Fitting a nanobody to the chi subunit of DNA polymerase III

This site asks a binder to cover greasy side chains while also accommodating the charged ones around them. Burying nonpolar surface is generally favorable, but taking water away from a charge is costly unless a polar partner replaces it. The target is DNA polymerase III subunit chi from Oceanospirillaceae, and the binder is a nanobody of 112 residues.

Target sequence: MARCDFYVLPSSDVEARIHFLYKLLEKIVSLGHKVYIRAASEQQAKLLDNRIWDYQDQAFLPHSLVAEGLESPIEIGYGDAQPTHKDIFLNFDLEIPDQALSFNRIIEIVVQEQNILEATRCNFRHYKKAGYDIHMNDMRKKN

Starting nanobody: EVQLVESGGGLVQAGGSLRLSCVASGIDIEDDYLAWYRQPPGNERDWVATIFKEQTNYADSVKGRFTVSRDNAKNTLYLQMNSLEPEDTATYYCWDFGELIWGQGTLVTVSS

Predicted complex (target, then binder):
Amino acid sequence: MARCDFYVLPSSDVEARIHFLYKLLEKIVSLGHKVYIRAASEQQAKLLDNRIWDYQDQAFLPHSLVAEGLESPIEIGYGDAQPTHKDIFLNFDLEIPDQALSFNRIIEIVVQEQNILEATRCNFRHYKKAGYDIHMNDMRKKN
Amino acid sequence: EVQLVESGGGLVQAGGSLRLSCVASGIDIEDDYLAWYRQPPGNERDWVATIFKEQTNYADSVKGRFTVSRDNAKNTLYLQMNSLEPEDTATYYCWDFGELIWGQGTLVTVSS
């Protein structure tokens, strides 16, 4: 049974999604897993590639764009990109491509921004209807 | 078509208890990600609790006093509120992630 994890953040700020991505990548790499980050476009893929590169002052995050042909624990792609593994699919696209269904685990990061909320809600309904093992990780802060 | 309707609010003395209900129609709440929020007068809407399958989570300000639960047969989400304090005064809303829909809210007033 395929597994899907939703990480629900309290912020409406799109930047919070990228900052949380760094924490997930650190955990994934430290556990010896591989992740394919699916971007919505070439522009977003390059943005993510640059942002992860800049974050490397704080953590070791070996990564590559799929188009570069290099194998790494963190791969970033878009369109018809073919990652080197089927371990973890981390969705930064608004829609879920069919290739995600072949991965062992799918990750969605939810922020309280309307477009991302709507997209991740649609994906949640899709995974629920498809019989996925859904895990909801509530990251709302303590008071 | 799809609706969430809260009820059970009212005026209660500090230290008292209330149980809020949220009846869902047009959706099945089993295996849905549901939450309670509250909006104190003149303030923003604050998260209170969530429930998904067997997992529950609570804001620190209500932990140990409030309990979220559901009855799948009645398609109803509950919030049991004990040891109420004046700071709990707010309009309470239920929320469903699957449809991104809010209820109309039910007012809880806790008097000292």

Residues are numbered sequentially along each chain, without an antibody numbering scheme. The target's strands supply nonpolar F6, V8, V110, I134 and M136, along with acidic D133 and D138. A helical stretch adds L117, F124 and the basic R121, R125 and K128, while R140 lies in a loop. All structures and outcomes here are computed by a structural model, so they are plausible predictions that no measurement has checked.

Round 1. After G98E in the binder's CDR3, the nanobody is predicted to hold the target more tightly than the starting design does. Glycine offers only a backbone hydrogen bond to target R121. Glutamate keeps that bond, adds a backbone bond to R125, lies against F124 and R125, and forms salt bridges with R125 and K128. Binder N57 also comes into contact with target D138. An acidic side chain probably suits this basic face of the helix, and G98E is carried forward.

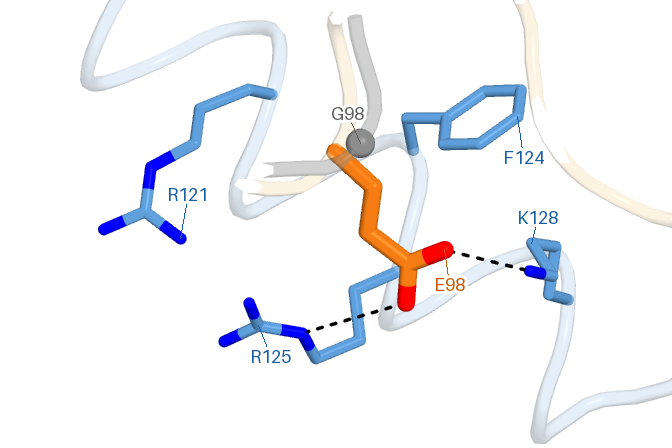
G98E beside target R121, F124, R125 and K128, with the old side chain in gray, the new one in orange and target residues in blue. Each close-up shows one of several predicted models, with close polar atoms joined by dashes; the text follows the consensus of the predictions, so the two can differ.

Round 2. With L100F, also in CDR3, predicted binding goes down sharply. Leucine rests against target L117, E118 and R121, whereas phenylalanine reaches only L117 and R121. Binder D32 gains a salt bridge with target K128, but this does not rescue the variant. The rigid, flat ring may fit the helix less well than a branched chain, though the small change in contacts hardly explains so large a drop. Leucine stays.

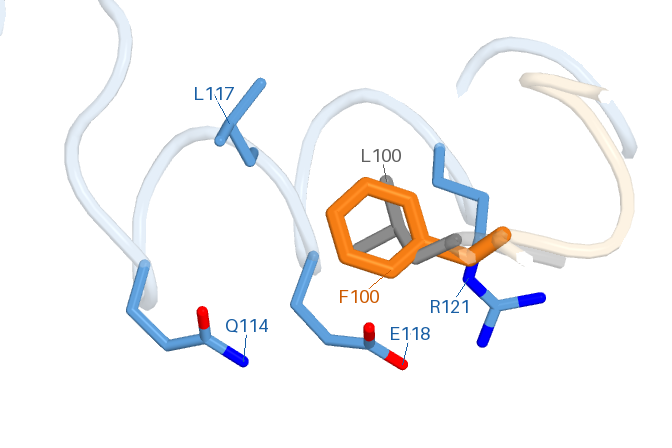
L100F with target Q114, L117, E118 and R121.

Round 3. The variant combining D32E in CDR1 with E99H in CDR3 gains predicted affinity. Binder D32 only grazes target F124 and K128, while the longer glutamate forms a salt bridge with K128. At position 99, histidine gives up glutamate's salt bridge with target R125 and just brushes R121 and R125. Elsewhere, binder F97 regains contacts with target F6 and V110 that it had in the starting design, and binder E98 loses its backbone bond to R125. The longer reach at 32 may help, but neither replacement is tested alone, so the gain belongs to the pair. Both enter the best design so far.

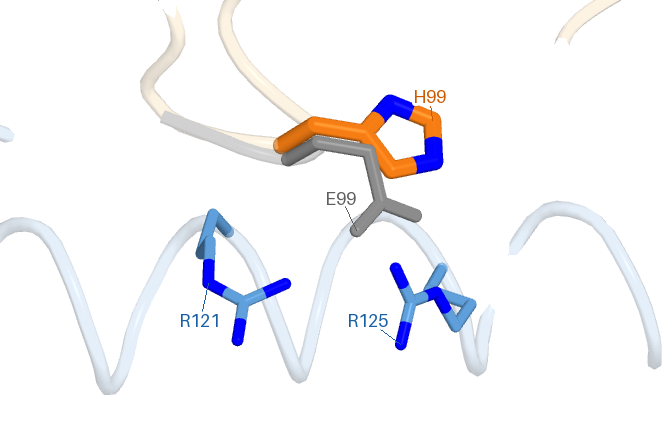
E99H with target R121 and R125.

Round 4. After K53G in CDR2, the binder is expected to grip far more loosely than the best design so far. Lysine makes a salt bridge with target D133 and a hydrogen bond to the backbone of I134. Glycine has no side chain to reach D133, and the model cannot place the variant reliably. The loss of a charged anchor, perhaps with added loop flexibility, is a likely cause. K53 is retained.

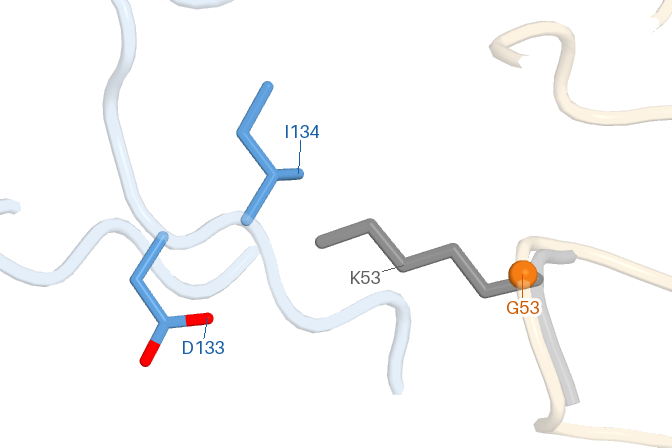
K53G with target D133 and I134.

Round 5. Modelled binding falls steeply with T50R in CDR2. The small threonine hydrogen bonds to target D138. Arginine could in principle pair with that acid, yet no dependable binding arrangement emerges. It may be too long for the space, and it would bring positive charge near target R140. Threonine stays.

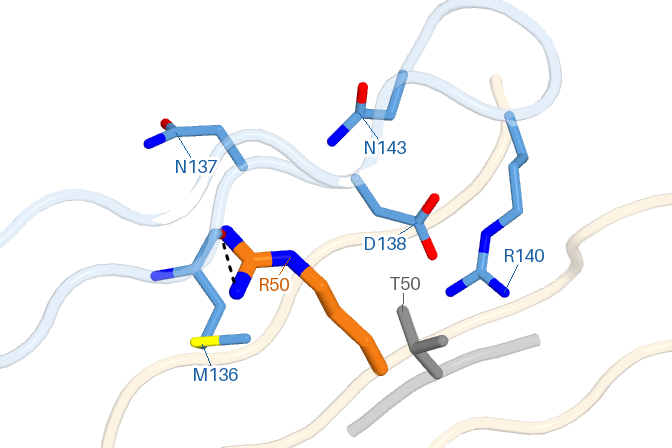
T50R with target M136, N137, D138, R140 and N143.

Round 6. The E98Q variant loses much of its predicted affinity. Glutamine is nearly the same shape as glutamate but is neutral, so it cannot form the salt bridges with target R125 and K128. Its position on the target is too uncertain to read new contacts. Charge probably matters, but it cannot be the whole explanation, since the starting design docks with an uncharged glycine here. E98 is kept.

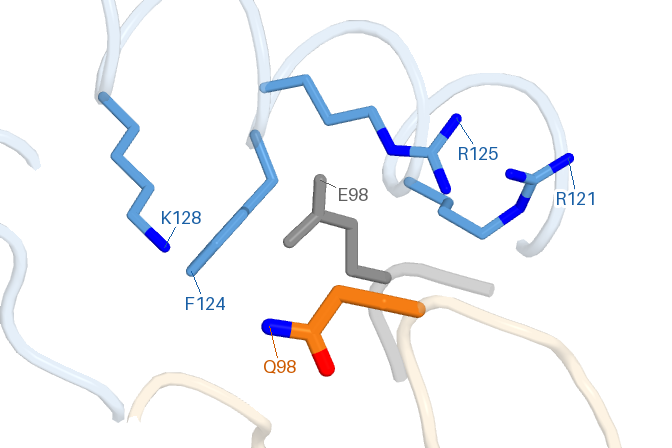
E98Q with target R121, F124, R125 and K128.

Round 7. After Y33N in CDR1, the computed hold on the target is much weaker than that of the best design so far. Tyrosine lays its ring against target V8 and M136 and hydrogen bonds to D138 and R140. Asparagine is polar too, but it is probably too short to span both the nonpolar patch and the charged pair. The model finds no convincing fit, and tyrosine remains.

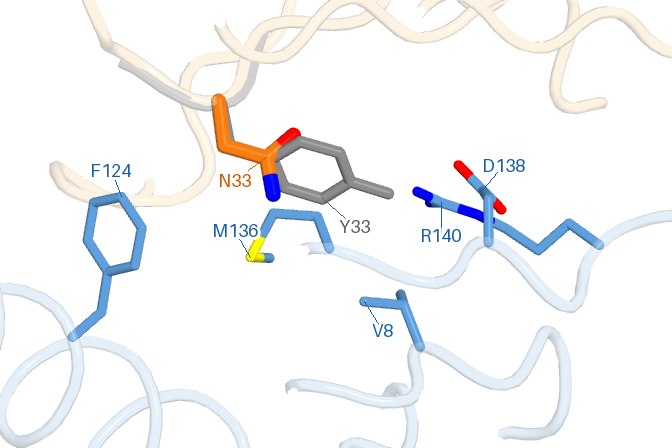
Y33N, laid onto the earlier design's pose, with target V8, F124, M136, D138 and R140.

Round 8. When F97L and E98S are made together in CDR3, predicted binding drops a long way. Binder F97 nestles among target F6, V110, T120, R121, F124 and M136, bridging the strands and the helix. Leucine offers less surface to fill that space, and serine lacks the charge with which E98 engages R125 and K128. The variant has no trustworthy placement, and either replacement could be responsible. Neither is kept.

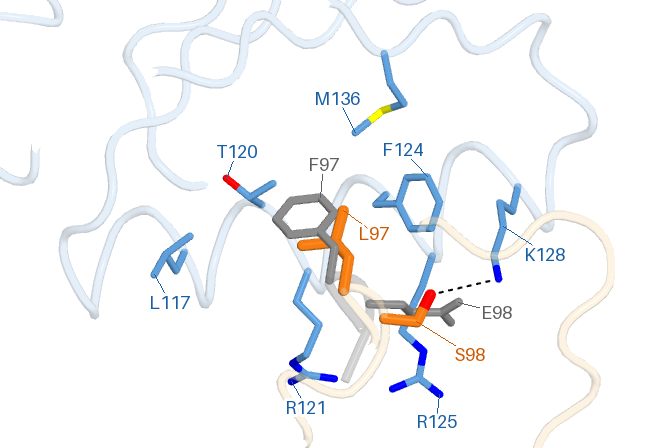
F97L and E98S with target L117, T120, R121, F124, R125, K128 and M136.

Round 9. The variant carrying Y33W and F97L suffers a large loss of predicted affinity. Tryptophan is bulkier than tyrosine and lacks the hydroxyl suited to target D138 and R140, while leucine again removes the ring that sits among F6, V110 and F124. The model cannot settle on a complex. F97L is common to this round and the previous one, which makes it a suspect without isolating its effect. Both replacements are dropped.

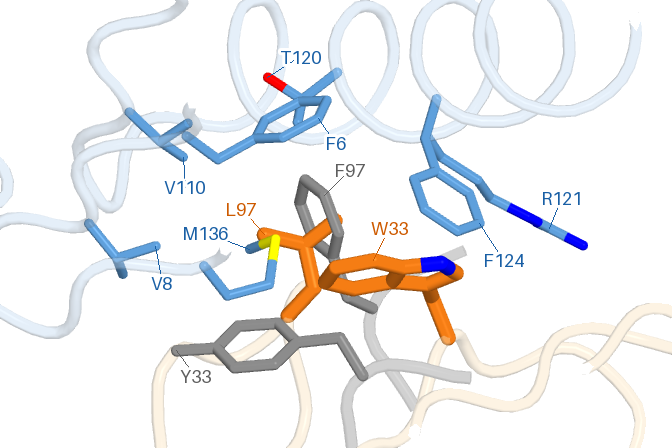
F97L and Y33W with target F6, V8, V110, T120, R121, F124 and M136.

Round 10. After Y33F, the nanobody is predicted to cling far less tightly than the best design so far. Phenylalanine still touches target V8 and M136, but the hydrogen bonds to D138 and R140 disappear. The two side chains differ only by a hydroxyl, which makes this an especially clean comparison. Together with round 7, it suggests that position 33 needs both the ring and its polar tip. Y33 stays.

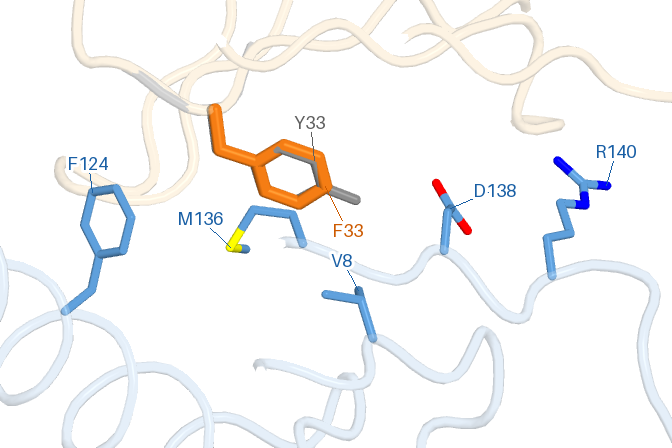
Y33F with target V8, F124, M136, D138 and R140.

Round 11. With E32D and E98A together, computed binding goes down. Aspartate at 32 preserves the salt bridge with target K128. Alanine at 98 keeps the backbone bond to R121 and the contact with F124 and R125, but loses the salt bridges with R125 and K128. Binder D31 also loses its backbone bond to K128. The lost charge pairing is a plausible cause, although the two replacements cannot be separated. The drop is milder than with E98Q, for reasons the contacts do not reveal. Both glutamates remain.

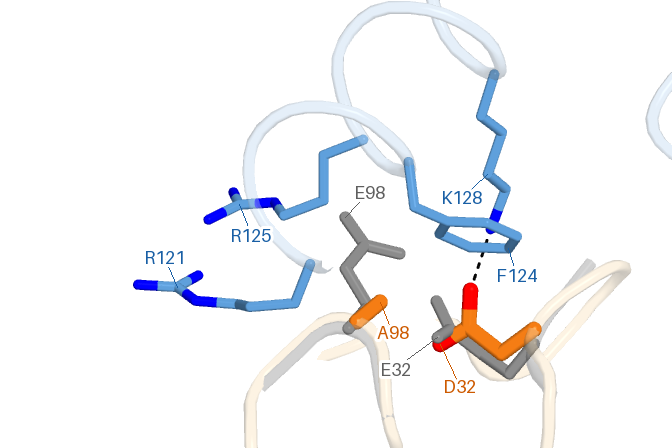
E98A and E32D with target R121, F124, R125 and K128.

Round 12. The variant with Y33D in CDR1 and F52Y in CDR2 gives up a great deal of predicted affinity. Aspartate removes the ring that covers target V8 and M136 and would put a negative charge near D138. Binder F52 lies against target F124, I134 and M136, where an added hydroxyl may lack a partner. No reliable complex is obtained. Since other replacements of Y33 are very costly on their own, this says little about F52Y itself. Neither is carried forward.

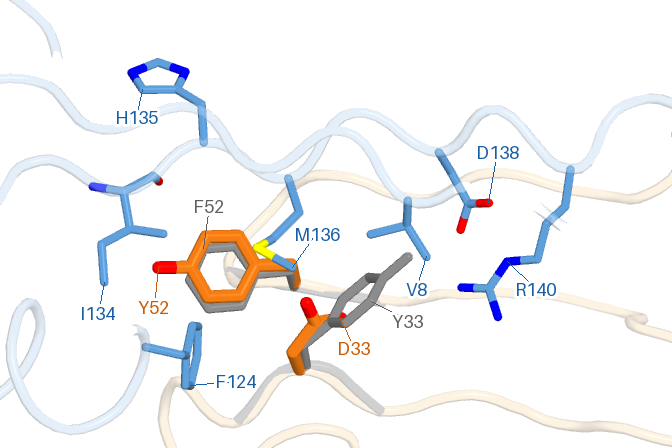
Y33D and F52Y, laid onto the earlier design's pose, with target V8, F124, I134, H135, M136, D138 and R140.

Round 13. After N57K in CDR2, the binder's modelled grip is looser than that of the best design so far. Asparagine simply rests against target D138. Lysine keeps that contact and adds hydrogen bonds to the backbone of D138 and R140, so the contacts alone do not account for the decline. The cost of confining a flexible, positive side chain near R140 may outweigh the new bonds. N57 is retained.

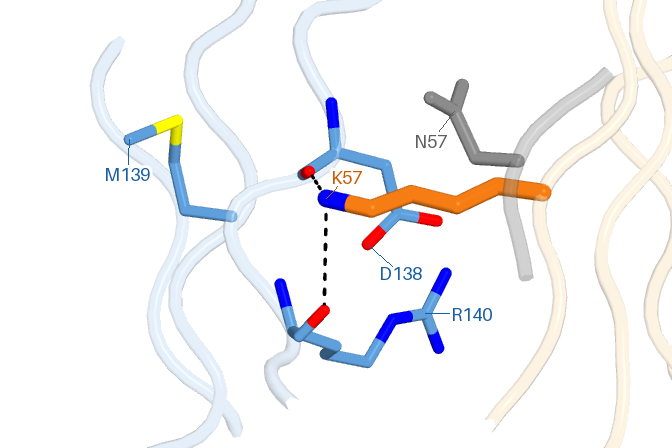
N57K with target D138, M139 and R140.

Round 14. Pairing Y33F with F52W sends predicted binding far down. Phenylalanine at 33 again covers target V8 and M136 without bonding to D138 or R140. Tryptophan at 52 keeps the contacts with F124, I134 and M136 and adds a hydrogen bond to the I134 backbone, while binder L100 loses touch with target E118. Y33F alone causes a large drop, so F52W evidently fails to compensate, and its own effect remains unknown. Both are set aside.

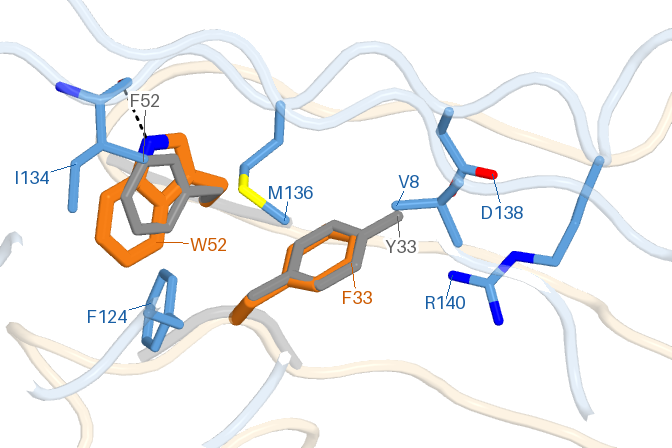
Y33F and F52W with target V8, F124, I134, M136, D138 and R140.

Round 15. The F97R variant is computed to lose affinity heavily. Arginine would put a positive charge where phenylalanine meets target F6, V110, F124 and M136, and close to the like-charged R121. The model gives no credible docking, consistent with a largely nonpolar pocket that offers the charge little support. F97 stays.

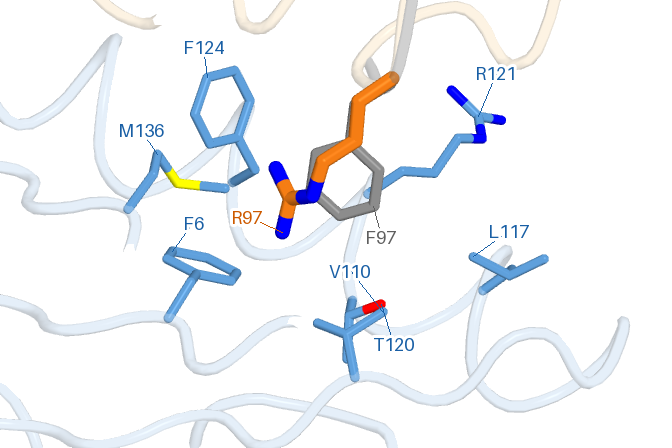
F97R, laid onto the earlier design's pose, with target F6, V110, L117, T120, R121, F124 and M136.

The best design overall comes from round 3 and carries D32E, G98E and E99H. It is predicted to bind far better than the starting nanobody, and its interface is modelled with confidence.

Final nanobody: EVQLVESGGGLVQAGGSLRLSCVASGIDIEDEYLAWYRQPPGNERDWVATIFKEQTNYADSVKGRFTVSRDNAKNTLYLQMNSLEPEDTATYYCWDFEHLIWGQGTLVTVSS

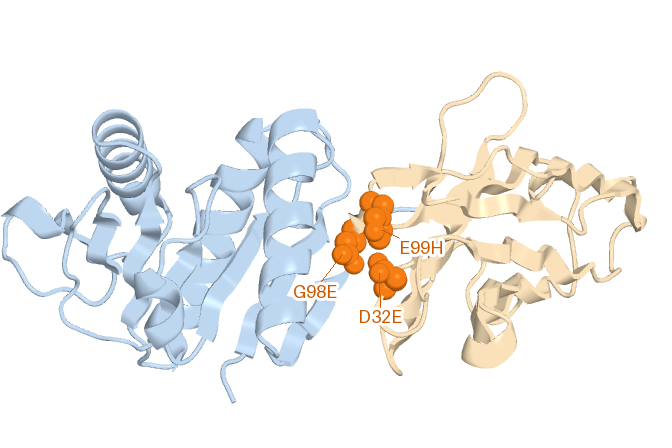
The whole final complex, with the target in pale blue, the binder in pale orange and the side chains that differ from the start as orange spheres.

The predictions favor a nonpolar center, with binder F97 between the target's strands and helix, F52 over target F124, I134 and M136, and L100 against the helix. Position 52 is never varied alone, so its preference is less certain. At binder position 33 they favor tyrosine, whose ring covers target V8 and M136 while its hydroxyl serves D138 and R140. Small, polar T50 also bonds to target D138, and framework residues Y37 and W47 meet R140.

Around that center, the predictions favor matched charges: binder E98 facing target R125 and K128, E32 facing K128, and K53 facing D133. Position 99 can do without its acid, at least alongside E32. They disfavor a positive charge at binder positions 50, 57 or 97, phenylalanine at 100, and any loss of the hydroxyl at 33, the lysine at 53 or the acid at 98.